Side-chain replacements in a nanobody against a Streptomyces ANTAR domain-containing protein

The target was an ANTAR domain-containing protein from Streptomyces, represented by this sequence: MDFAATPDTPPPDPAPAADREVRRLETEVAQLHEAVASHAVVDQAIGVVVALAKTTPADGFQVLREISQHTNVKLRAVAGHLIAWTQGRPLPPDVAQALDAVLRRVTPHPPEADPPGDTE

The starting nanobody, numbered sequentially and not by an antibody scheme, was: QLQLQESGPGLVKPSETLSLTCTVSGGSILTVSYAWGWIRQPPGKGLEWIGHILAGILTYYNPSLENRVTISVDTSKNQFSLKLSSVTAADTAVYYCAREAQIEPNIYRIDYRGQGTLVTVSS

All structures, and all verdicts on whether a replacement strengthened binding, weakened it or left it alone, came from computation and not from measurement.

Candidate 1. The starting design served as the first baseline, and the replacement L58→T was made in its CDR2, where the leucine rested against the target's W85. Predicted affinity decreased, and the baseline was kept. The variant could not be placed reliably on the target, so the threonine's contacts were unknown. Threonine is shorter and more polar than leucine, and it probably covered the broad tryptophan ring less well.

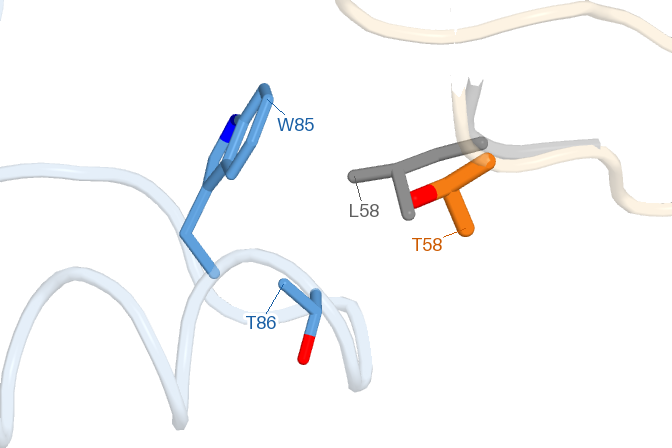
L58→T is shown near target W85 and T86 with the variant laid onto the baseline pose, the old side chain in gray, the new one in orange and target residues in blue. The close-ups each come from a single predicted structure, whose polar contacts are dashed; only those that persist from model to model count as bonds in the text.

Candidate 2. V32→N in CDR1 was combined with L58→R. The binder's V32 had nestled among target W85, L91, A96 and L99 while its backbone hydrogen-bonded to target D100, and L58 had also touched W85. The pair ranked lower than the baseline and was dropped. No trustworthy pose emerged. Both replacements put polar groups where hydrocarbon had met a largely nonpolar surface, and such groups are costly to remove from water unless they find partners. Either or both could have caused the loss.

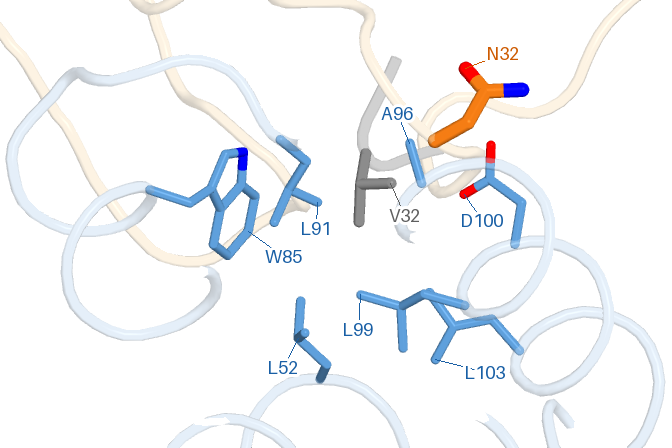
V32→N is superimposed on the baseline pose among target L52, W85, L91, A96, L99, D100 and L103.

Candidate 3. The same binder positions received V32→W and L58→M, exchanging the valine in the target's hydrophobic patch and the leucine beside target W85. Computed binding went down, and the starting design remained the baseline. The complex was too uncertain for new contacts to be read. Both new residues were hydrophobic, which suggested that shape mattered as well as polarity. Tryptophan may have been too large for the valine's space, although its effect could not be separated from that of the flexible methionine.

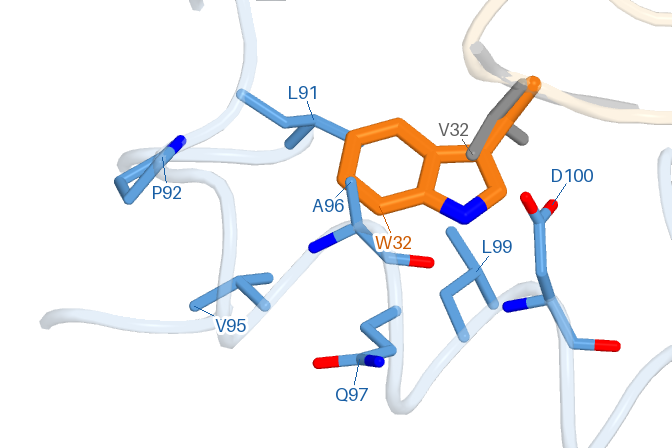
V32→W is laid onto the baseline pose beside target L91, P92, V95, A96, Q97, L99 and D100.

Candidate 4. S33→Y replaced a CDR1 serine that formed a hydrogen bond with target D100. The candidate ranked lower and was set aside. Its position on the target was unresolved. Tyrosine also carries a hydroxyl, but at the far end of a rigid ring, so it was unlikely to offer that group to the aspartate from the same spot as serine.

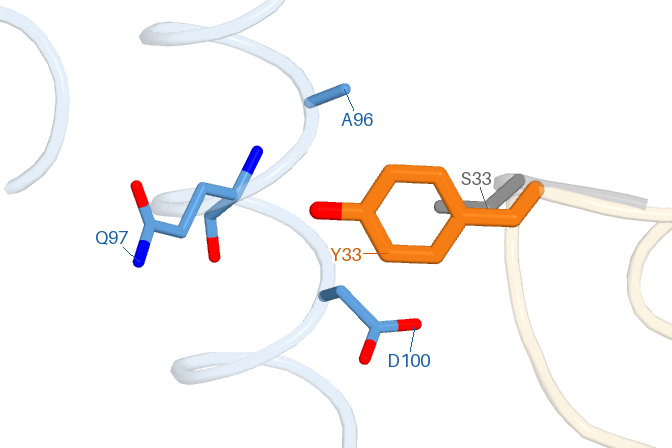
S33→Y is shown with target A96, Q97 and D100.

Candidate 5. In CDR3, P105→E replaced a proline that only grazed G88 and P90 in a loop of the target. Predicted affinity increased greatly, and this candidate became the baseline. The glutamate lay against target R89 and formed a salt bridge with it. The likely explanation was that a nearly idle position now supplied both contact surface and a complementary charge. Removing proline's backbone constraint may also have helped CDR3 settle.

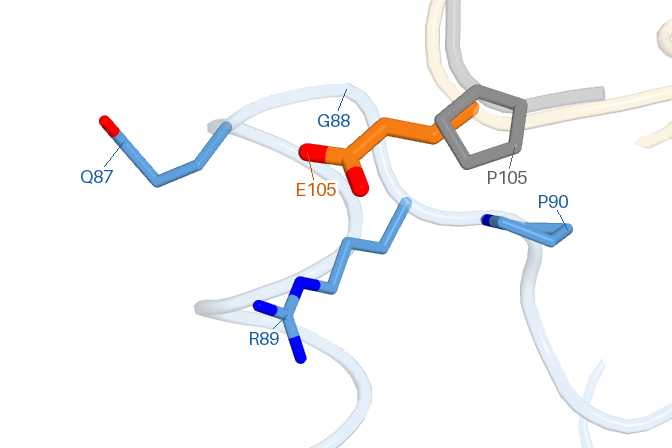
P105→E appears beside target Q87, G88, R89 and P90, with the previous binder laid onto the new pose.

Candidate 6. E105→F exchanged that glutamate, with its packing and salt bridge to target R89, for an aromatic residue. Computed binding went down sharply, so E105 stayed. The phenylalanine still leaned on target G88 and R89, but it could not pair with the arginine's charge, and elsewhere the binder's V32 lost a contact with target L52. Packing alone was apparently a poor substitute for an acidic side chain here.

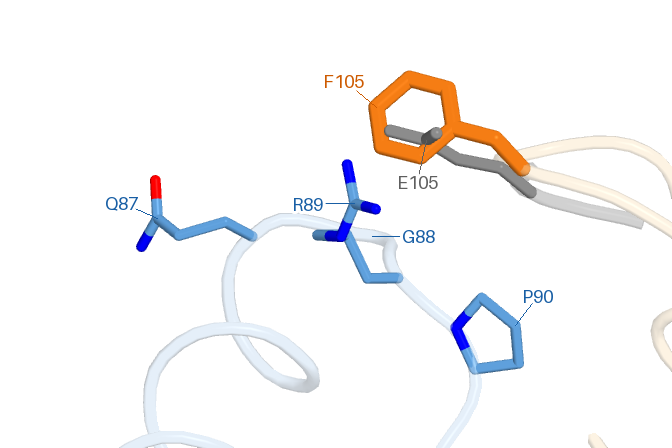
E105→F is shown with target Q87, G88, R89 and P90.

Candidate 7. T31→V altered a CDR1 threonine that hydrogen-bonded to target D100. The result ranked far lower, and the baseline held. No dependable pose was obtained, but the chemistry made this an informative comparison. Valine has nearly the shape of threonine, with a methyl in place of the hydroxyl, so the missing hydrogen-bond donor was the most plausible cause.

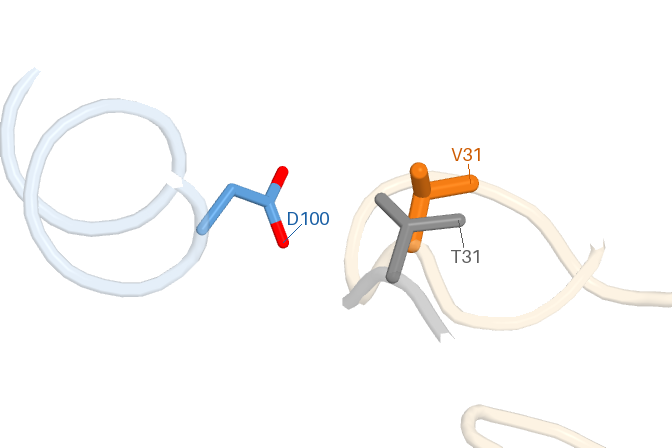
T31→V is shown with target D100.

Candidate 8. I29→V in CDR1 came together with Y60→R in CDR2. The binder's I29 had no persistent contact with the target, and Y60 only brushed target Q87. The candidate ranked far higher, and both replacements joined E105 in the new baseline. V29 likewise made no lasting contact, while R60 just skimmed target Q87 and G88, so the contacts did not explain the gain. An effect on loop shape or electrostatics was possible, but neither replacement was tested alone and neither could take the credit.

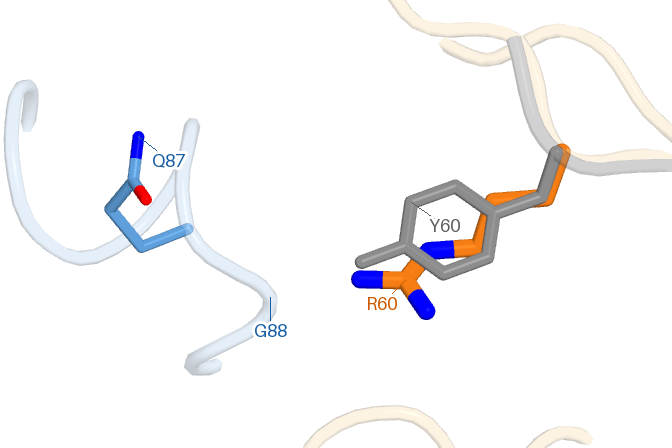
Y60→R is shown with target Q87 and G88.

Candidate 9. S33→D placed an aspartate where the binder's serine had hydrogen-bonded to target D100. There was a large decrease in predicted affinity, and the serine was retained. The variant had no well-defined placement on the target. Aspartate is normally charged and its side chain cannot then donate a hydrogen bond, so an attraction to D100 had probably become a repulsion.

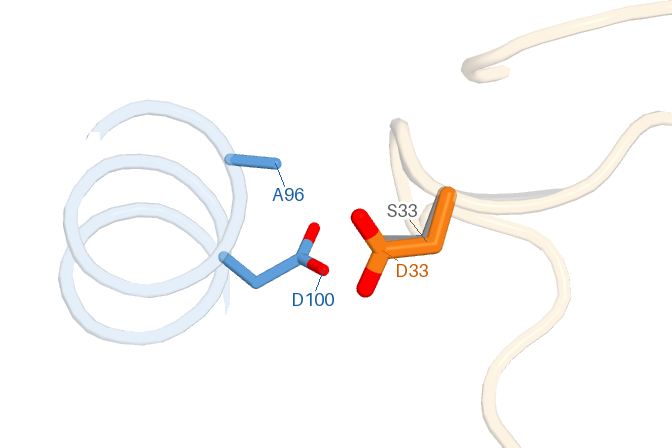
S33→D is overlaid on the baseline pose near target A96 and D100.

Candidate 10. S33→E was paired with E105→S. In the baseline, S33 bonded to target D100, and E105 lay against target R89, though the salt bridge was not evident in this model. Computed binding went down steeply, and neither replacement was kept. New contacts could not be assigned with confidence. Glutamate at 33 may have repelled D100, as proposed for aspartate, while serine at 105 offered R89 less surface and no charge. Their shares of the loss could not be told apart.

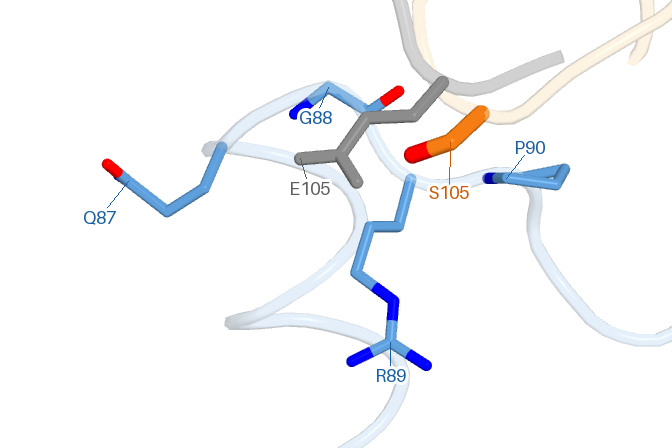
E105→S is laid onto the baseline pose with target Q87, G88, R89 and P90.

Candidate 11. T31→Q put a longer polar side chain in place of the threonine bonded to target D100. This candidate ranked far below the baseline and was discarded. The glutamine made only glancing contact with D100, and the binder's S33 lost its own hydrogen bond to that residue. Glutamine can donate hydrogen bonds, so the trouble was probably reach and geometry, with a poor fit at 31 disturbing the nearby serine too.

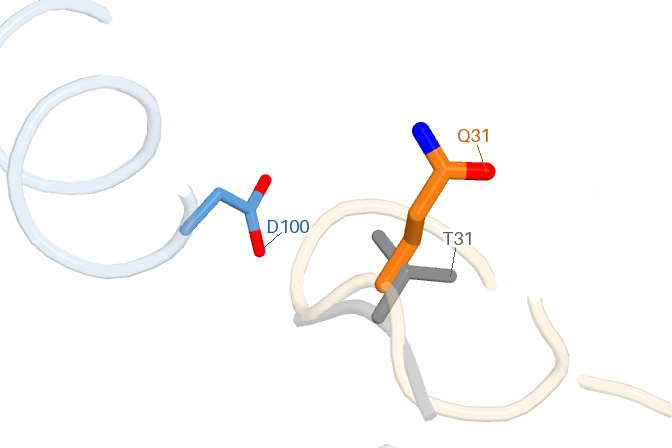
T31→Q appears with target D100, with the previous binder laid onto the new pose.

Candidate 12. T31→I and L58→K were made together. The binder's T31 had hydrogen-bonded to target D100, and L58 in this baseline rested on target W85 and T86. Predicted affinity decreased markedly, leaving the baseline as it was. The isoleucine pressed against D100 without a hydrogen bond, while the lysine traded the leucine's packing for a hydrogen bond to the backbone of T86. That new bond apparently could not offset the lost interactions, although the pairing left open which position mattered more.

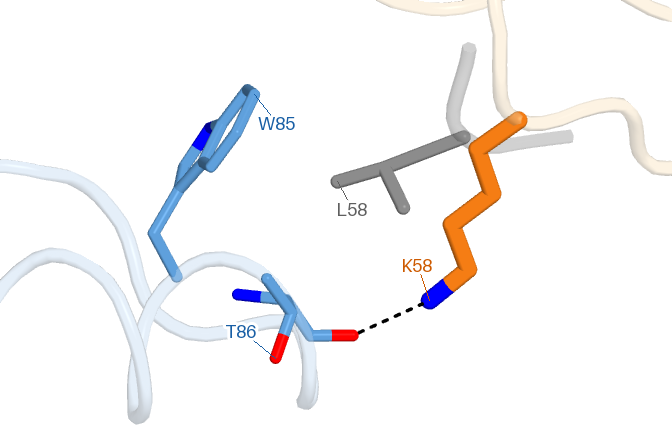
L58→K is shown with target W85 and T86.

Candidate 13. T31→K introduced a positive charge where the threonine had bonded to the negatively charged target D100. Computed binding went down by a wide margin, and T31 stayed. The lysine scarcely touched D100, and the hydrogen bond from the binder's S33 disappeared as well. Opposite charges pair well only when geometry allows, and lysine was probably too long for a partner so close to the loop.

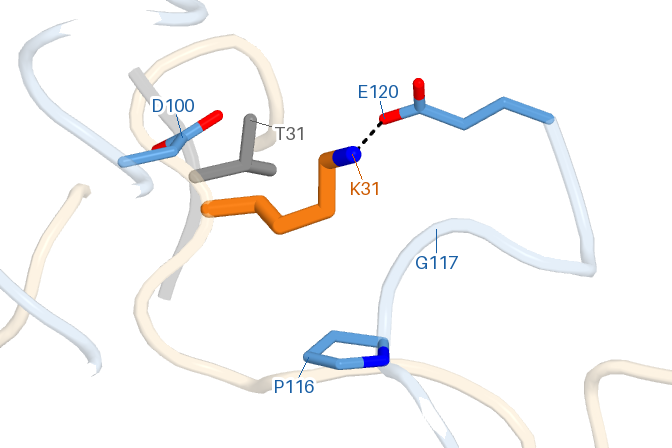
T31→K is shown with target D100, P116, G117 and E120.

Candidate 14. A55→G removed the methyl group of a CDR2 alanine that sat against target W85. Predicted affinity increased, and G55 was carried into the baseline. The glycine touched target L52 and W85 only lightly, so added contact could not account for the result. Glycine may have relieved crowding or allowed a more comfortable backbone turn between the binder's L54 and I57.

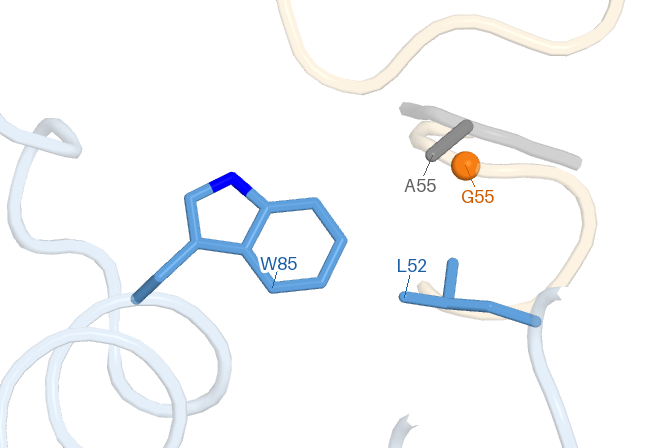
A55→G is shown with target L52 and W85.

Candidate 15. T31→K was made in the baseline containing G55, where the threonine still hydrogen-bonded to target D100. It ranked far lower and was not adopted. The lysine now lay near the like charge of target R104. The binder's V32 gained a backbone hydrogen bond to target W85 but lost contact with target L52, its L30 came away from target L103, and its S33 no longer bonded to D100. Repulsion may have contributed, but the feature shared by both lysine candidates, and so the likelier cause, was the loss of the hydroxyl bonds to D100.

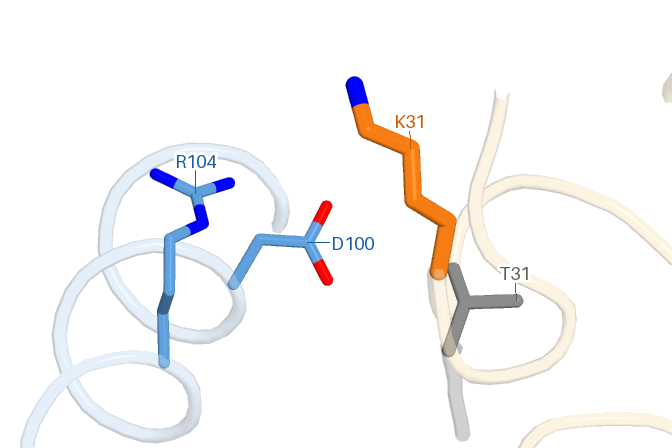
T31→K is shown with target D100 and R104.

The best design overall was candidate 14, which carried I29→V, A55→G, Y60→R and P105→E. It ranked far higher than the start, and its interface was predicted with confidence. Its sequence was: QLQLQESGPGLVKPSETLSLTCTVSGGSVLTVSYAWGWIRQPPGKGLEWIGHILGGILTRYNPSLENRVTISVDTSKNQFSLKLSSVTAADTAVYYCAREAQIEENIYRIDYRGQGTLVTVSS

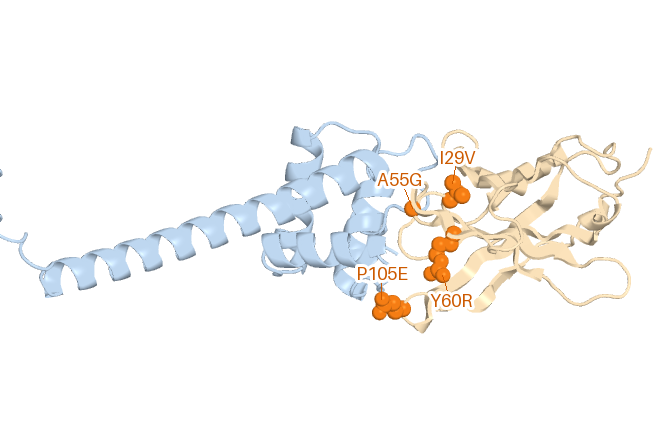
The whole final complex is shown with the target in pale blue, the binder in pale orange and the side chains that differ from the start as orange spheres.

Taken together, the predictions favored short hydroxyl side chains facing the target's helical D100. Threonine at binder position 31 and serine at 33 hydrogen-bonded to it, as did the backbone of V32. Every candidate that changed either residue ranked lower, which argued against nonpolar or long side chains at 31 and bulky or acidic ones at 33.

On the hydrophobic surface around target W85, the predictions favored aliphatic residues of moderate size. The binder's V32 fitted among target L52, W85, L91, A96 and L99, its L54 and L58 covered W85, its I57 met A51 and L52, and its L30 met L103. Polar or oversized replacements at 32 and 58 looked best avoided, though only L58→T was tested alone. At position 55, glycine was preferred to alanine.

At the target loop from G88 to P90, the binder's Q102 and N106 hydrogen-bonded to the backbone of G88, and the predictions favored glutamate at 105 beside target R89 over proline or phenylalanine. V29 and R60 were favored as a pair, for reasons the contacts did not reveal. The highest predicted affinity thus came with small hydrogen-bond donors at D100, a snug aliphatic fit around W85 and an acidic partner for R89.